Mutation rounds on a minibinder for a FeoA-like protein

The target is the ferrous iron transporter FeoA-like domain-containing protein from Bacillota.

Target sequence: MDKISLASLKSNEYGRVKEIFGGCKAKKRLYELGLYKNACVKVEKNDFGPLILNLSGNKLALGRGLASHVIVER

Starting binder sequence: MSVEEQVKKALKNFDVKKVIGKDKKTGKEYPLFVFDWDDDIEGVVAISENSYIIHEAPKDEPYFIVDLDGDPVKREDLDLTEQ

In silico complex, binder last:
């Protein structure tokens, strides 16, 4: 069990949100998008561009600058 | 409900603008929606016939998602024209 940045999960990997860093506005928006503590997230695609995430069946594209502030446990 | 109506409902608290994104390298055009919610974060919505994906990122993010299946387009290569 280890904690890593969401931006470091590879395609088709899963993580559970443990911590979010950053300013209050960014954290609030990430929570509204479904990236809240203990949320299960699947990375659909992570190559050179934005991450494509699946949050309980809903897809979201998240820029790497935001994704790096989300710490997950895999 | 149309995809456009779905997007506007999902982002009802934002000032959402409909734009055409043109990739200068390929000449291809994409219907997009854009919105800002603070000085540092922007959103771009790529749409298809019956679905959409919301892309949120810092304003210095180097790539945009412009369709659901294609590769991202570099910020410097994408011209946005409000409709």
């Amino acid at each position: 069990m280890d904690k890593i940045s969401l931006a470091s999960l590879k395609s088709n990997e899963y993580g559970r949100v443990k911590e979010i860093f950053g300013g209050c506005k960014a954290k609030k928006r990430l929570y509204e998008l479904g990236l809240y503590k203990n949320a299960c997230v699947k990375v659909e695609k992570n190559d050179f561009g934005p991450l494509i995430l699946n949050l309980s069946g809903n897809k979201l594209a998240l820029g790497r600058g935001l994704a790096s502030h989300v710490i997950v446990e895999r | 409900m149309s995809v456009e109506e779905q997007v506007k409902k999902a982002l009802k608290n934002f000032d959402v603008k409909k734009v055409i994104g043109k990739d200068k390298k390929t000449g291809k055009e994409y219907p997009l929606f854009v919105f800002d919610w603070d000085d540092d974060i922007e959103g771009v919505v790529a749409i298809s016939e019956n679905s959409y994906i919301i892309h949120e990122a810092p304003k210095d993010e180097p790539y945009f998602i412009v369709d659901l299946d294609g590769d991202p387009v570099k910020r410097e290569d994408l011209d946005l024209t409000e409709q």

All structures and outcomes here are predictions from a structural model, plausible but untested by experiment.

Round 1. E56->I, in binder strand 4, is predicted to strengthen binding. The glutamate's salt bridge to target R29 goes, while isoleucine keeps the contact with target L33 and reaches L66, suggesting that this site favors a hydrophobic side chain. Backbone hydrogen bonds to target A61 and G63 persist. The backbone of binder W37 now bonds to target R29, and binder D38 forms a salt bridge with target K25. This design becomes the baseline.

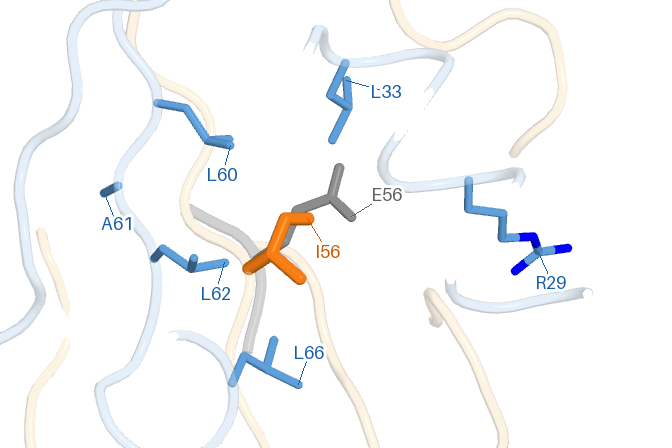
E56->I, with the old side chain in gray, the new one in orange, and target residues including R29, L33 and L66 in blue. Dashes in these pictures mark polar contacts in a single prediction; the description keeps to bonds found in a majority of the models.

Round 2. With I41->M in binder strand 3, the modelled interface deteriorates. Either side chain rests against target L66, but binder P58 loses that leucine, binder E61 leaves target G63, and the salt bridge from binder D38 breaks. The longer methionine may unsettle its neighbors. The baseline keeps I41.

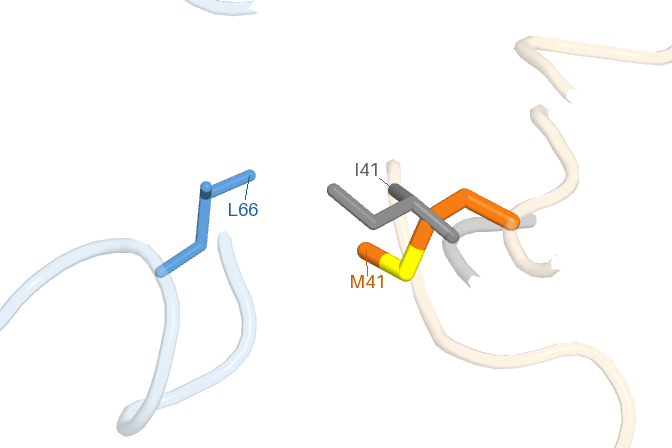
I41->M beside target L66.

Round 3. I41->V + E61->D, in binder strand 3 and a loop, leaves predicted binding about the same. Valine still meets target L66, while the shorter aspartate only grazes G63 and R64. Binder I56 gains target L62, and binder V66 gains target P50 and A61. These gains may offset the loss of binder D38's salt bridge and of binder I53's contacts with target I52 and K59. Neither mutation is kept.

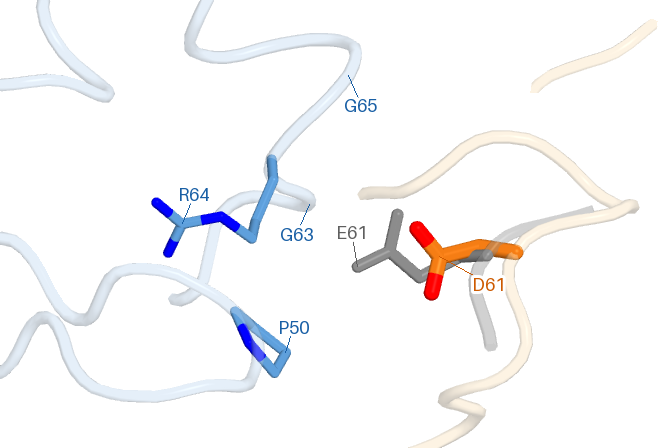
E61->D with target P50, G63, R64 and G65.

Round 4. H55->W, in binder strand 4, is expected to reduce affinity sharply. Histidine lies against target P50, A61 and L62, whereas the mutant cannot be placed reliably on the target. The larger ring is probably too bulky so close to the paired backbones. The baseline stands.

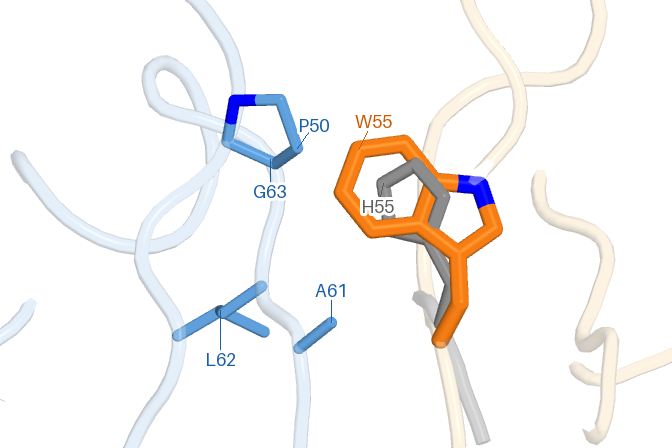
H55->W with target P50, A61, L62 and G63.

Round 5. For I53->M + A57->L, both in binder strand 4, the predicted effect is strongly negative. In the baseline, I53 covers target I52, K59, L60 and A61, and binder A57 just brushes target G63 and L66. No dependable bound arrangement emerges for the mutant. Flexible methionine could fit poorly or leucine could crowd its site, but the two cannot be separated, and both are dropped.

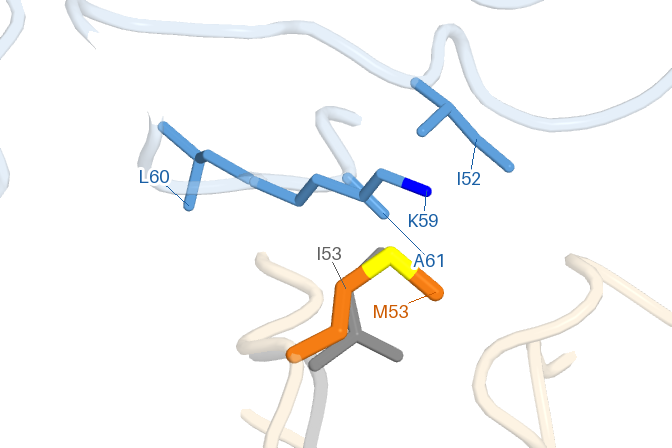
I53->M with target I52, K59, L60 and A61.

Round 6. The binder with I53->V is predicted to bind far worse. Valine retains target K59, L60 and A61 but no longer reaches I52. Since both side chains are branched and hydrophobic, the result suggests that isoleucine's exact size and shape matter in this baseline. I53 stays.

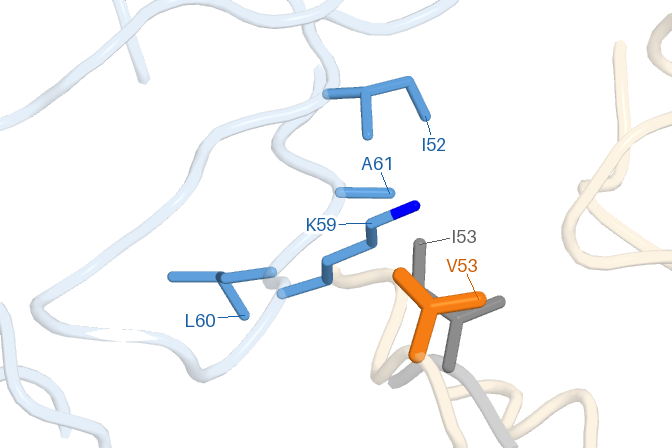
I53->V beside target I52, K59, L60 and A61.

Round 7. D38->H + E61->G, in binder strand 2 and a loop, is predicted to weaken binding greatly. The old residues supply a salt bridge to target K25 and packing against target G63, and the mutant yields no trustworthy complex. Losing the acidic groups or loosening the loop with glycine could each contribute. The baseline is unchanged.

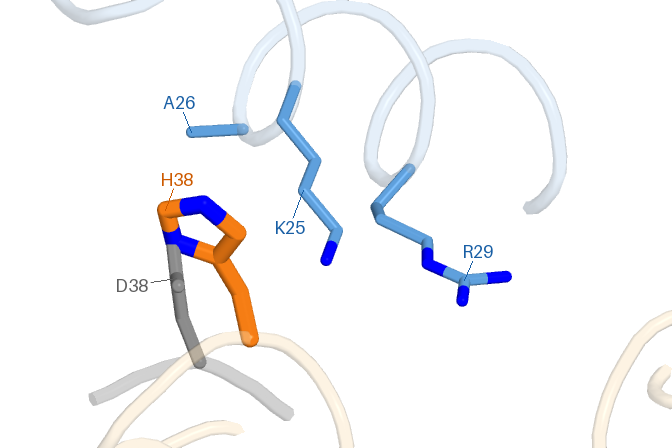
D38->H with target K25, A26 and R29.

Round 8. D38->N + I65->R, in binder strands 2 and 5, is expected to reduce affinity. Neutral asparagine gives up the salt bridge to target K25. Arginine preserves isoleucine's packing on target P50 and I52, adding a salt bridge to D47 and a hydrogen bond to the P50 backbone, but it brings positive charge near target K45. Binder D71 also loses its salt bridge to K45 and sits near the like-charged target D47. The electrostatic costs may outweigh the new bonds, and the pair is set aside.

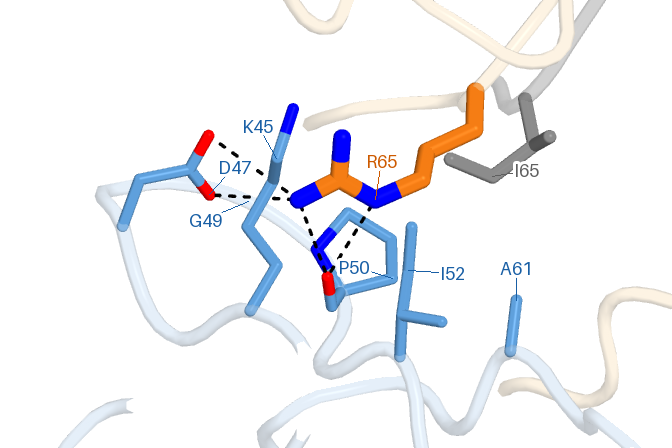
I65->R among target residues including K45, D47, P50 and I52.

Round 9. With I53->Q + Y63->F, in binder strand 4 and a loop, the modelled interface deteriorates severely. The mutant has no reliable placement, so its contacts are unknown. Glutamine puts a polar group where isoleucine meets a largely hydrophobic patch, and phenylalanine removes the hydroxyl from a ring that lies against target F48. Either could be responsible, and neither is carried forward.

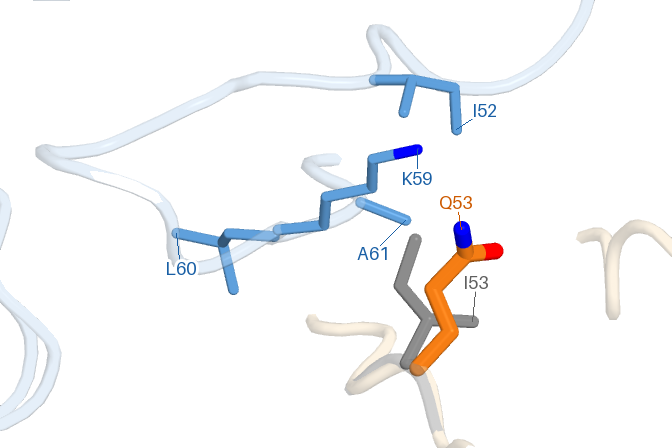
I53->Q with target I52, K59, L60 and A61.

Round 10. I53->E on its own has a strongly negative predicted effect. Isoleucine's packing along the target strand gives way to a complex too uncertain to interpret. A carboxylate is probably costly to bury beside target I52, L60 and A61, even with K59 nearby. The baseline holds.

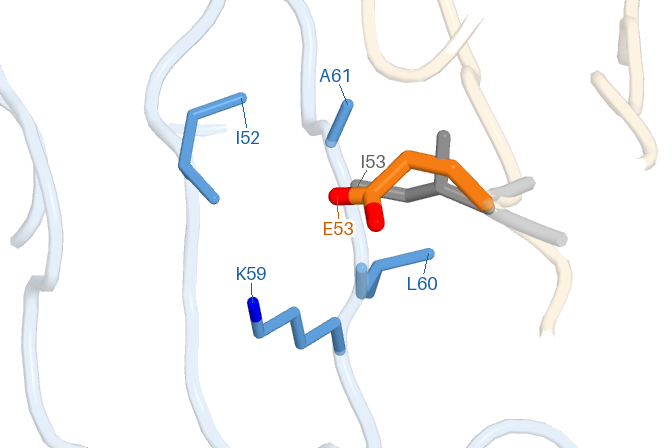
I53->E near target I52, K59, L60 and A61.

Round 11. The design carrying A57->T + P72->K, in binder strands 4 and 6, is predicted to bind much worse. Alanine makes only light contact with target G63 and L66, while the proline ring nestles against target F48 and P50. Charged, flexible lysine seems a poor match for that nonpolar loop, but with no credible mutant complex, a cost from threonine remains possible too. Both mutations are discarded.

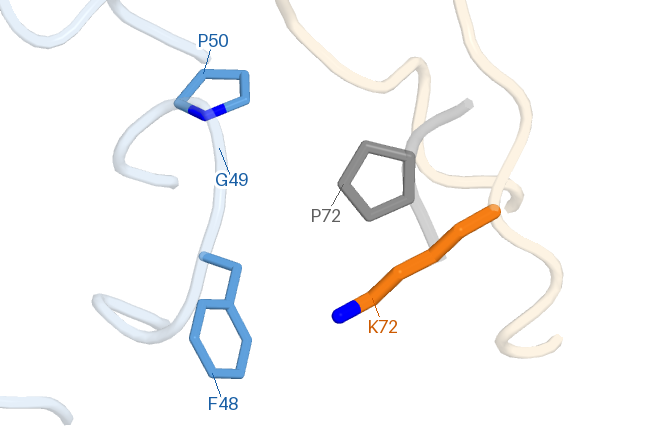
P72->K with target F48, G49 and P50.

Round 12. I56->V, in binder strand 4, is predicted to weaken binding. The backbone hydrogen bonds to target A61 and G63 survive, but the shorter side chain loses target L33 and L66, and binder D38 loses its salt bridge. Together with round 1, this suggests that the position needs enough hydrophobic reach to meet those leucines. I56 remains.

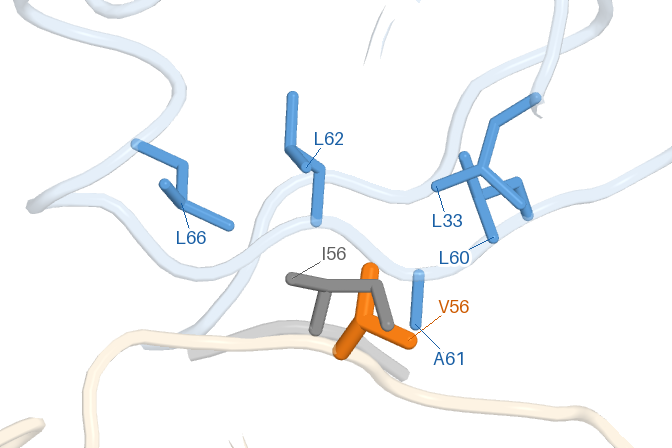
I56->V with target L33, L60, A61, L62 and L66.

Round 13. W37->L, in binder strand 2, is expected to enhance affinity. Leucine keeps the packing against R29 and L30 on the target helix, without tryptophan's L33 contact or backbone hydrogen bond to R29. Binder I56 gains target L62, and binder E61 bonds to the backbone of target G65. Meanwhile, binder I53 loses target K59 and L60, and binder D71 loses its salt bridge to target K45. The smaller side chain may let the binder settle more favorably. This is the new baseline.

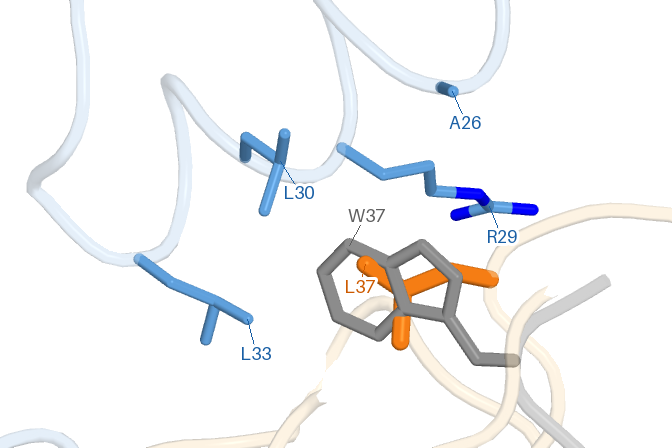
W37->L with target A26, R29, L30 and L33.

Round 14. For N13->K + I53->F, in a binder loop and strand 4, the predicted effect is negative and large. Like asparagine, lysine only skims target R29, and it also brushes E32. Phenylalanine keeps target A61 but loses I52, which binder I65 now contacts, and binder H55 loses target L62. A poorly fitting ring would agree with the other results at position 53, although this round does not isolate it. The baseline stays.

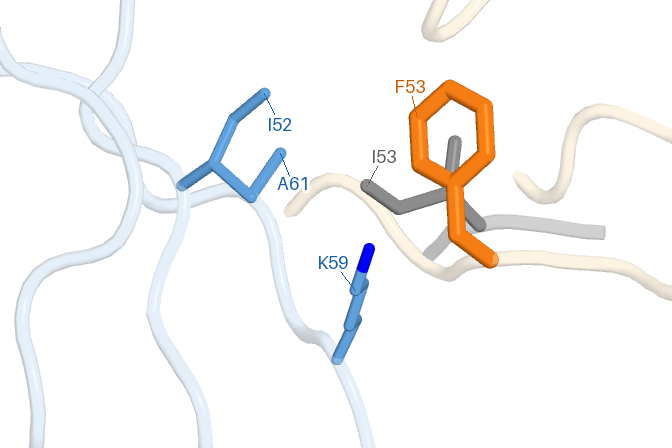
I53->F with target I52, K59 and A61.

Round 15. With A57->S + D71->N, in binder strands 4 and 6, the modelled interface improves greatly. Serine, like alanine, lies at the fringe of target G63 and L66, and asparagine grazes target K45 where aspartate has no stable contact. Binder Y63 gains target G49 and P50, and binder V66 also gains P50. However, binder I53 loses target I52 and A61, and binder H55 loses target L62. Closer packing around the target loop may help, but the contacts do not explain the size of the gain or which mutation supplies it. Both enter the baseline.

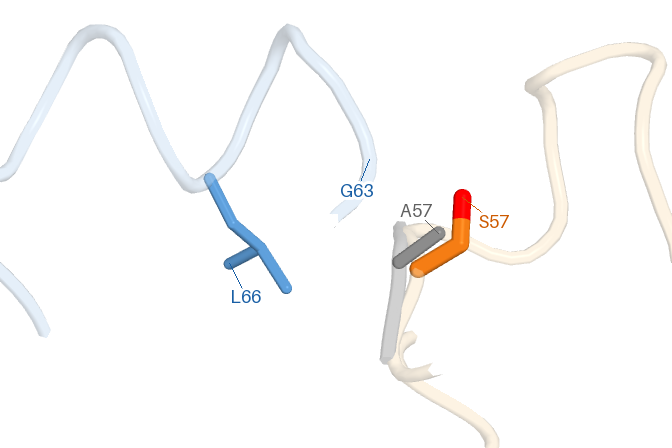
A57->S beside target G63 and L66.

Round 16. D38->F + P72->K, in binder strands 2 and 6, is expected to reduce affinity substantially. Phenylalanine lies against target K25, as aspartate does in this baseline, but lysine lacks proline's contact with target P50. Binder H55 and Y63 also lose P50, and Y63 loses target G49. This points to a looser hold on the target loop, though P72->K again comes with a second mutation. Neither is adopted.

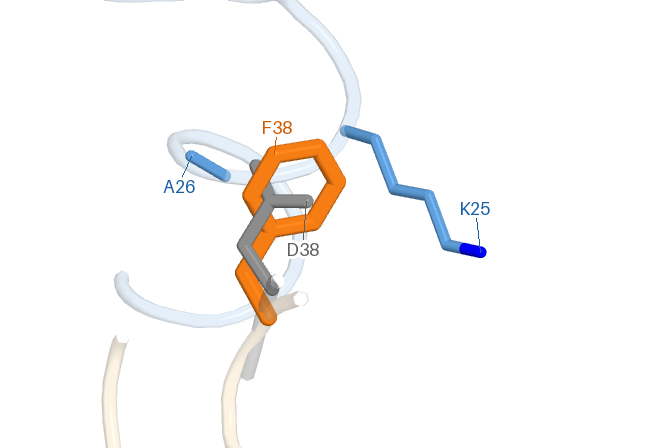
D38->F with target K25 and A26.

Round 17. The binder with the loop mutations N13->H + E61->K is predicted to bind far worse. Histidine keeps the backbone hydrogen bond to target R29 and adds contact with E32. Lysine loses glutamate's hydrogen bonds to the backbone of target R64 and G65, plausibly because it cannot accept them. Binder H55, I56 and Y63 lose target P50, L66 and G49, respectively, and new contacts from binder L37 and I53 apparently do not compensate. The baseline is retained.

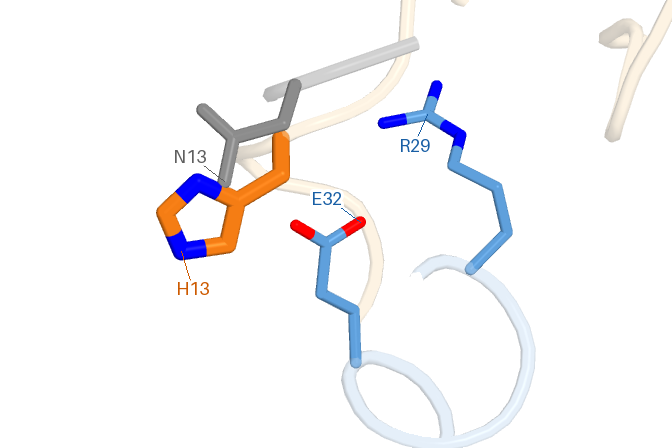
N13->H with target R29 and E32.

The best design overall is the baseline from round 15, which carries W37->L + E56->I + A57->S + D71->N and is predicted to bind far better than the starting binder.

Final binder sequence: MSVEEQVKKALKNFDVKKVIGKDKKTGKEYPLFVFDLDDDIEGVVAISENSYIIHISPKDEPYFIVDLDGNPVKREDLDLTEQ

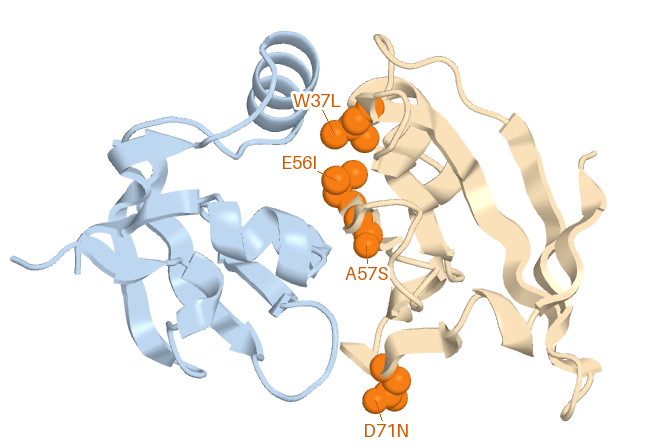
The whole final complex, with the target in pale blue, the binder in pale orange and the side chains that differ from the start as orange spheres.

The predictions favor a binder whose strand 4 pairs with the target backbone, through I54 and I56 on the binder and A61 and G63 on the target, surrounded by hydrophobic side chains of moderate size. Binder position 56 does best with isoleucine, which reaches target L33, L62 and L66. Position 37 prefers leucine to tryptophan against target R29 and L30. Position 41 suits isoleucine, and perhaps valine, against target L66. Isoleucine also outperforms every variant tried at position 53, although its contacts fade in the final model.

Around target P50, the favored design packs binder H55, Y63, V66 and P72. Serine at binder position 57 and asparagine at 71 are supported as a pair. An acidic residue appears to suit position 61, where glutamate bonds to the backbone at the start of a target helix, though that evidence also comes from paired mutations.

The predictions argue against tryptophan at binder position 55, methionine at 41, and valine or glutamate at 53 or 56. Less certainly, they disfavor larger residues at 57, replacing the aspartate at 38, and positive charge at 61, 65 or 72.